Scientist: The target is the flagellar export chaperone FliS: MNLRANTYQKAQKELSLSEANPHQVIQILMREFLTQVYQAKAFINRKEIEAKNNSIKKAISIIGGLKGGLNFEQGGGIADNLNNLYDYMVVRLSEANMQNSVEILDEVNELFSPIKEAWDGISEEDKKKGFVLIDKSGA

The starting minibinder is: MFEKIIKEIEKIADKMSPKAKLVIDFLLSVLRLLELIYESSDDDEEREELEKAMKKLLKIIFKFMEKNGGDKKEIKKLKKMLK

Structure prediction before any mutation:
Amino acid sequence: MNLRANTYQKAQKELSLSEANPHQVIQILMREFLTQVYQAKAFINRKEIEAKNNSIKKAISIIGGLKGGLNFEQGGGIADNLNNLYDYMVVRLSEANMQNSVEILDEVNELFSPIKEAWDGISEEDKKKGFVLIDKSGA
Amino acid sequence: MFEKIIKEIEKIADKMSPKAKLVIDFLLSVLRLLELIYESSDDDEEREELEKAMKKLLKIIFKFMEKNGGDKKEIKKLKKMLK
């Protein structure tokens, strides 16, 4: 398995080692997740099974990195709701891998895209303020 | 600010598939976070930007509900409440 490295920490190194910005790391991981799902669909259509397996494994590893990023900044309902969704996606990715199912990958893409769109639509200033407010509310 | 619309979204989501509800619950959590930031702010320009961001998020939710089996008549009513 090529992806035993911590995907969150790898993305963090690509940005800037002197200033770890969790919001930028999350944005990179969300972009890469959709890329790996897209590639897995293409590999299924071309019957490139080993490449498909690697892309899906990378996508699952990216979900692990996204969950790790949440643990640095959150308590409360937002983290729980997102973790529940991520757990569902890992199960579906595993099933798509076993079944070589483009339809299941389309489902995953459909569920993840609004999450990324919502995240991208919030300024980095507001993301920072929101995390401070969550901490103070005890959520 | 959007509490009535949020309540109606929750009612629609309760009748949708469990996977769709997971997405909607997360998106509503983000919306509530934006409302907290809005209520804590006394900068008019920031409040205006947050209102636009919250309306954008509601449109993302409406689009997702329409594509994923939400009741189209109820969603149409929600769109009118926003405007």

Colleague: Structures and binding effects alike are computed here, not measured.

Scientist: The first round changes the binder's lysine 19 to glutamine, leucine 27 to isoleucine, glutamate 46 to tryptophan and lysine 67 to arginine. What happens?

Colleague: A predicted loss, so the starting design remains the incumbent. In helix 2, Gln19 still lies against target Tyr88 and Leu111 but gives up the salt bridge to Glu107. In helix 3, Trp46 trades a salt bridge with target Lys129 for packing. Ile27 adds target Ala118, and Arg67 preserves the bridge to target Glu110. The lost charge pairs may outweigh the added packing.

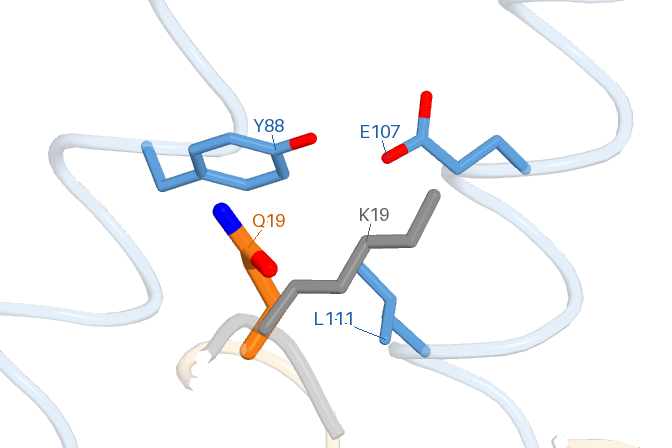
Lysine 19 to glutamine, with the old side chain gray, the new one orange, and target Tyr88, Glu107 and Leu111 blue. In every panel, a dashed line is a polar contact in that particular model; only those that persist from model to model count as bonds in the text.

Scientist: What about aspartate 25 to glutamate, phenylalanine 26 to tyrosine, leucine 27 to isoleucine and leucine 50 to asparagine?

Colleague: That scores far below the incumbent, with no reliable placement on the target. The binder's Phe26 normally nestles among target Ile78, Leu82 and Ile115. Burying a hydroxyl there could be costly, though the other edits may contribute.

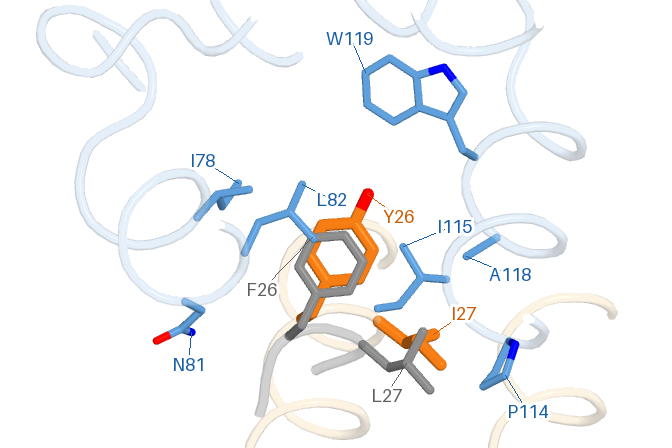
Phenylalanine 26 to tyrosine and leucine 27 to isoleucine, near target Ile78, Leu82, Pro114 and Ile115.

Scientist: And leucine 31 to valine, leucine 33 to glutamate, leucine 36 to aspartate and glycine 70 to alanine?

Colleague: The modelled interaction gets weaker. Leu33, in binder helix 2, touches target Ile78, Gly130 and Ile134. Glutamate keeps Ile78 and reaches Phe131 but loses the others, and its charge probably suits this nonpolar patch poorly. Asp36 loses a glancing contact with target Leu133, while positions 31 and 70 make no lasting contact either way.

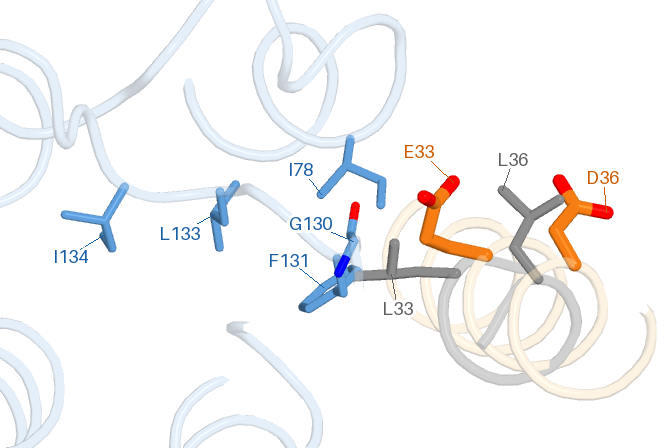
Leucine 33 to glutamate and leucine 36 to aspartate, near target Ile78, Phe131, Leu133 and Ile134.

Scientist: Next come valine 23 to alanine, leucine 27 to serine, leucine 50 to serine and asparagine 68 to isoleucine.

Colleague: A large predicted loss, and the binder's position becomes uncertain. In the incumbent, Val23 meets target Leu85 and Leu111, Leu27 meets target Pro114, and Leu50 meets target Asp126. Shrinking them together plausibly hollows out the interface. Isoleucine also cannot replace the side-chain hydrogen bond from loop residue Asn68 to target Glu110.

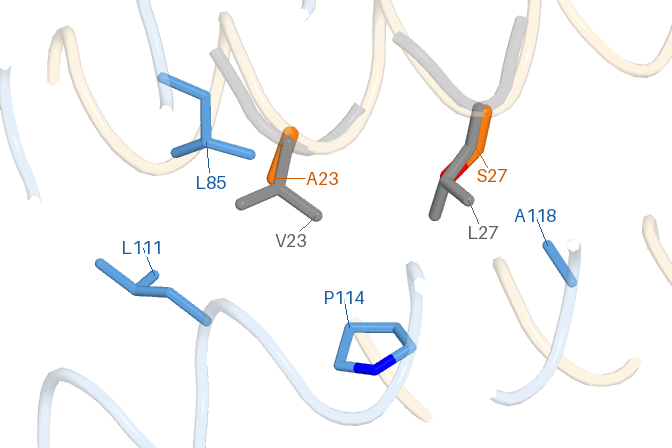
Valine 23 to alanine and leucine 27 to serine, overlaid on the earlier pose beside target Leu85, Leu111 and Pro114.

Scientist: What does leucine 22 to glutamate do alone?

Colleague: The modelled interaction gets much weaker, leaving no trustworthy complex. Leu22, in binder helix 2, rests on target Asn84 and Leu85. A carboxylate there would probably have to shed water without a positive partner to compensate.

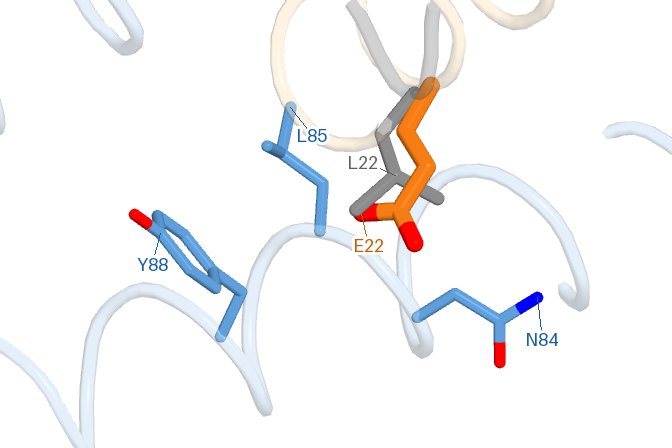
Leucine 22 to glutamate, overlaid on the earlier pose beside target Asn84, Leu85 and Tyr88.

Scientist: This round combines lysine 19 to leucine, valine 23 to methionine, leucine 27 to glutamate and lysine 67 to asparagine.

Colleague: It scores far below the incumbent and finds no convincing arrangement. Removing the lysines removes their salt bridges to target Glu107 and Glu110. Glu27 would also bring charge against target Pro114, and Met23 might crowd valine's space. Their separate effects are unknown.

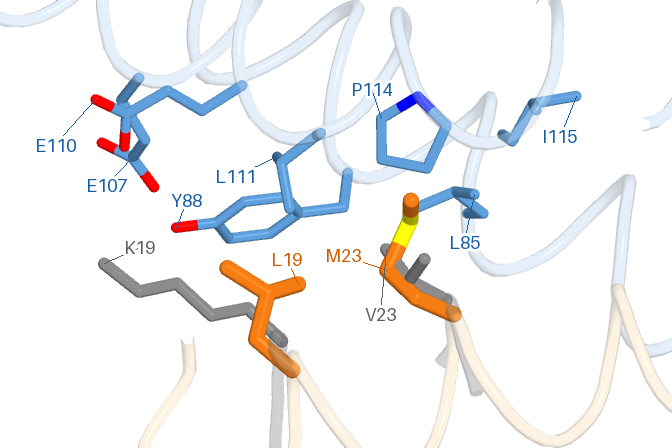
Valine 23 to methionine and lysine 19 to leucine, near target Leu85, Tyr88, Glu107 and Leu111.

Scientist: How about lysine 77 to glutamate?

Colleague: The prediction is essentially unchanged, and the edit is not kept. This position in binder helix 4 has no persistent target contact with either side chain, which likely explains why reversing its charge matters so little.

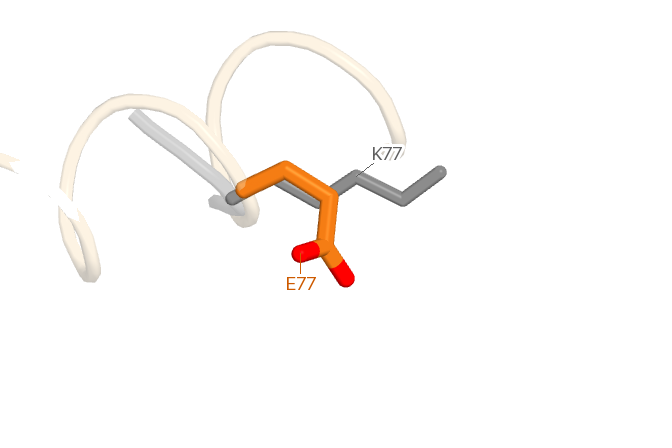
Lysine 77 to glutamate on the binder, with no target residue close enough to draw.

Scientist: And leucine 33 to phenylalanine?

Colleague: A predicted gain, making this the new incumbent. The ring keeps leucine's contacts with target Ile78, Gly130 and Ile134 and adds Lys127 and Phe131. Glycine leaves room on a helix surface, which a broad nonpolar ring may fill better. Binder Leu36 also settles against target Leu133, although binder Ser29 and Asn68 lose their hydrogen bonds.

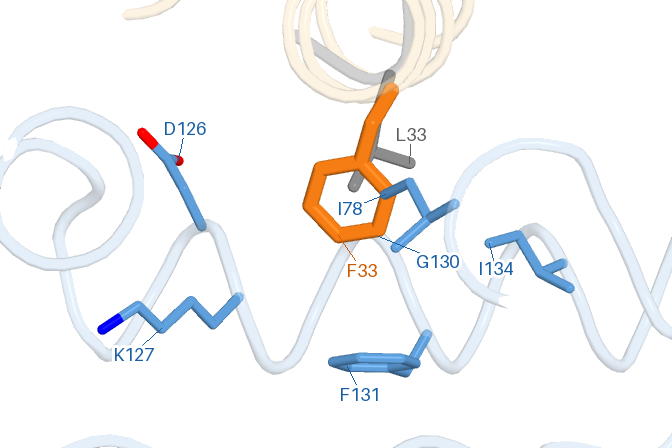
Leucine 33 to phenylalanine, among target Ile78, Lys127, Gly130, Phe131 and Ile134.

Scientist: With Phe33 in place, what about isoleucine 37 to tyrosine?

Colleague: The predicted loss is large. One helical turn beyond Phe33, Ile37 fits against target Asp126, Lys129 and Gly130, whereas tyrosine retains only Lys129. Binder Phe33 also loses target Lys127 and Phe131 while picking up Leu133, suggesting that the extra bulk disturbs its neighbour.

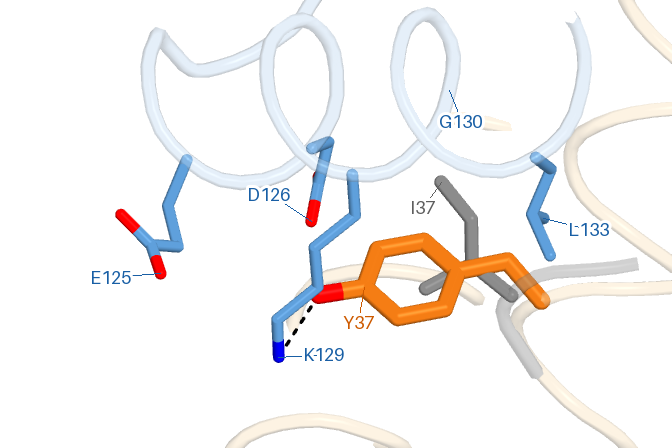
Isoleucine 37 to tyrosine, near target Asp126, Lys129 and Gly130.

Scientist: What comes of phenylalanine 64 to asparagine?

Colleague: A much weaker modelled interaction. From binder helix 3, Phe64 covers target Leu111 and Pro114. Asparagine reaches only Pro114, and binder Ile60 slips off that proline, though Val23 gains contact with it. A small polar group seems a poor cover for this hydrophobic surface.

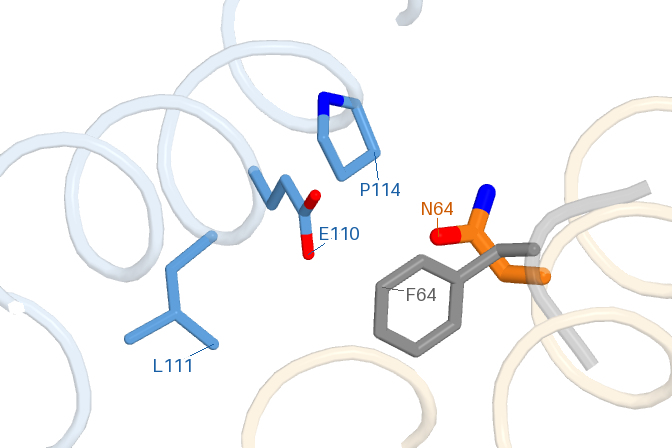
Phenylalanine 64 to asparagine, beside target Glu110, Leu111 and Pro114.

Scientist: Now take leucine 27 to tyrosine, valine 30 to arginine, leucine 34 to methionine and leucine 50 to alanine.

Colleague: Together they score far below the incumbent, with no dependable pose. Binder Val30 and Leu34 normally lean on target Ile122, and Leu27 on target Pro114. A long, charged arginine and a bulky tyrosine may not fit there, but neither is tried alone.

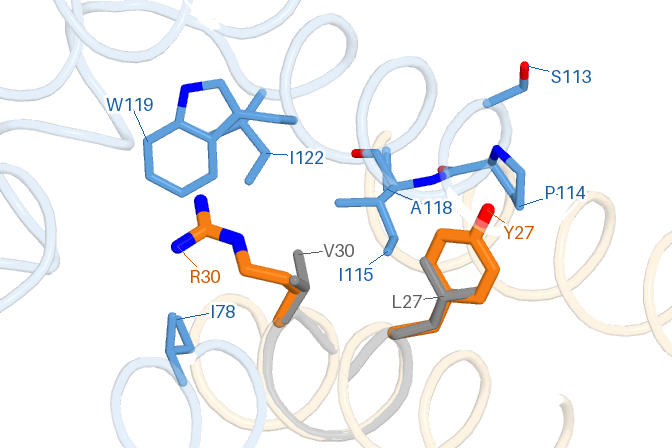
Valine 30 to arginine and leucine 27 to tyrosine, overlaid on the earlier pose near target Pro114, Ala118 and Ile122.

Scientist: What about leucine 22 to serine, phenylalanine 33 to methionine, leucine 50 to isoleucine and phenylalanine 64 to leucine?

Colleague: A large predicted loss, with the complex left unresolved. The rings facing target Gly130 and Leu111 disappear, as does the leucine that now lies against target Asn84 and Tyr88. Packing probably thins along the whole interface.

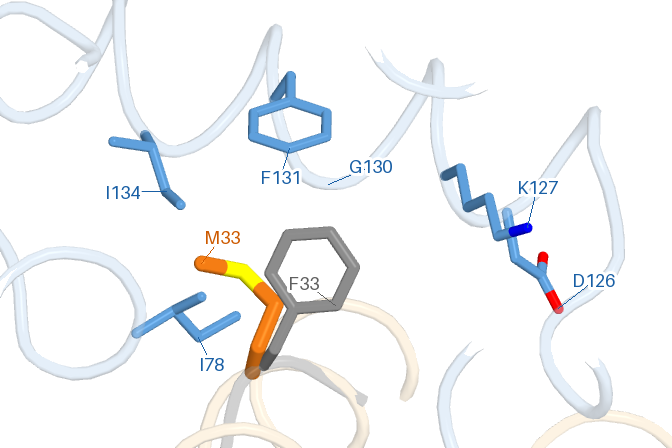
Phenylalanine 33 to methionine, overlaid on the earlier pose near target Ile78, Gly130, Phe131 and Ile134.

Scientist: The next round has leucine 27 to valine, serine 29 to lysine, phenylalanine 33 to histidine and serine 40 to proline.

Colleague: The modelled interaction weakens sharply, and the binder cannot be placed with confidence. Its Ser29 and Phe33 both adjoin target Ile78, where lysine and histidine would add charge or polarity. Proline, replacing a serine against target Leu133, could also distort helix 2.

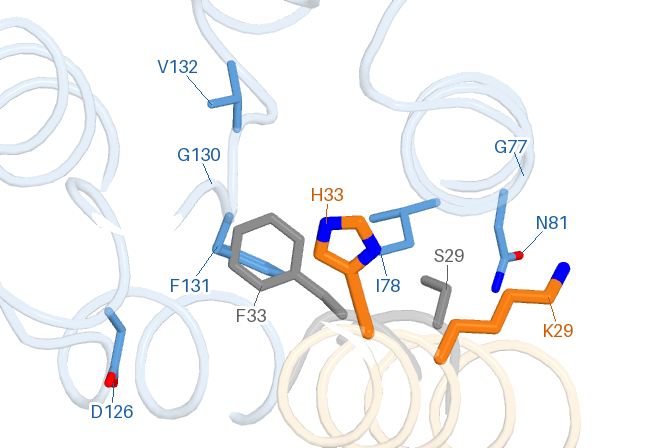
Phenylalanine 33 to histidine and serine 29 to lysine, near target Ile78, Asn81, Gly130 and Phe131.

Scientist: And phenylalanine 33 to glutamine, leucine 36 to phenylalanine, glutamate 46 to aspartate and leucine 50 to tyrosine?

Colleague: This scores far below the incumbent, without a credible pose. Losing the ring against target Ile78 and Gly130 is one likely cause. The shorter Asp46 might also strain the salt bridge to target Lys129, and the new rings might crowd target Leu133 and Asp126.

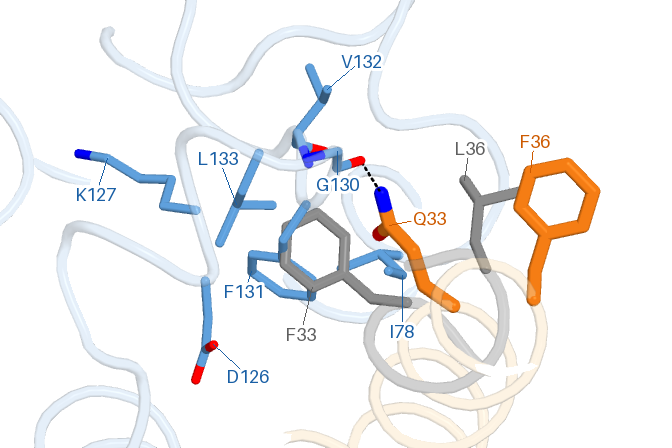
Phenylalanine 33 to glutamine and leucine 36 to phenylalanine, near target Ile78, Gly130, Phe131 and Leu133.

Scientist: What about leucine 34 to tyrosine, glutamate 49 to aspartate, lysine 56 to arginine and lysine 63 to arginine?

Colleague: That scores above the incumbent, and all four edits carry forward. In helix 2, Tyr34 keeps leucine's contact with target Ile122 and adds a hydrogen bond to the backbone of Gly121. In helix 3, Arg63 forms a salt bridge with target Glu117, where lysine had no stable contact. Positions 49 and 56 stay unengaged, so Tyr34 and Arg63 are the likelier contributors, though neither is isolated.

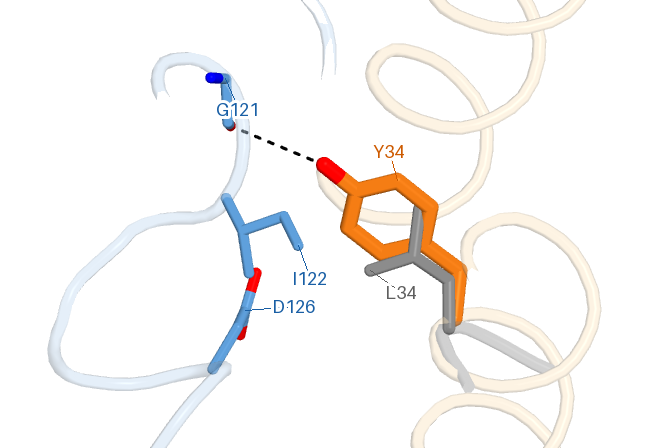
Leucine 34 to tyrosine, beside target Gly121, Ile122 and Asp126.

Scientist: From there, what does isoleucine 37 to glutamate do?

Colleague: It brings a predicted loss, so isoleucine stays. Glutamate gives up the packing against target Asp126, Lys129 and Gly130 and sits near Asp126's negative charge, which probably repels it. Binder Val30 and Phe33 lose contacts too, although Arg56 gains a hydrogen bond to the backbone of target Glu117.

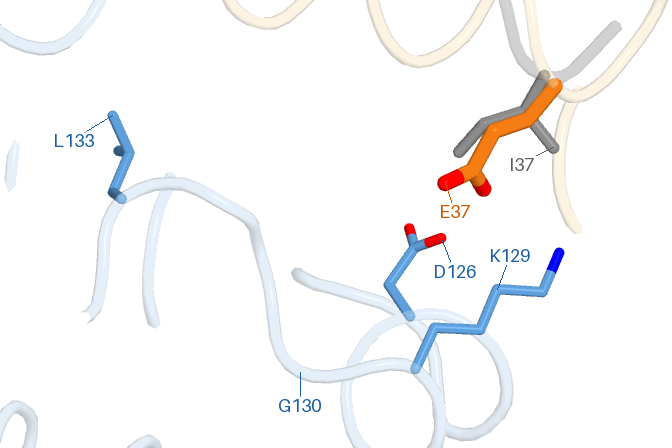
Isoleucine 37 to glutamate, near target Asp126, Lys129 and Gly130.

Scientist: Which design comes out best overall?

Colleague: The one carrying Phe33, Tyr34, Asp49, Arg56 and Arg63, which scores far above the start and has a confidently predicted interface: MFEKIIKEIEKIADKMSPKAKLVIDFLLSVLRFYELIYESSDDDEEREDLEKAMKRLLKIIFRFMEKNGGDKKEIKKLKKMLK

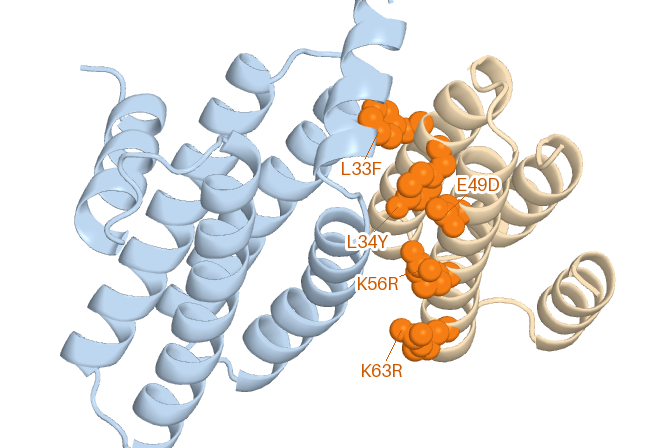
The final complex, with the target pale blue, the binder pale orange and side chains that differ from the start as orange spheres.

Scientist: So what does this target want from a binder?

Colleague: The predictions favor a continuous hydrophobic face on helix 2. Binder Leu22, Val23 and Phe26 gather around target Leu85, Leu27 meets target Pro114, and Val30 meets target Ile122. Single edits give the clearest guidance: keep leucine at 22, use phenylalanine at 33 over target Gly130, keep a compact nonpolar isoleucine at 37, and retain helix 3's Phe64 over target Leu111.

Around that face, the favored design pairs binder Lys19 with target Glu107, Arg63 with target Glu117 and Glu46 with target Lys129, while Tyr34 combines packing with a hydrogen bond. Those preferences are less certain, because they rest on combined edits. The predictions argue against negative charge at 22 or 37, tyrosine at 37, a small polar residue at 64, and shrinking several hydrophobic side chains at once.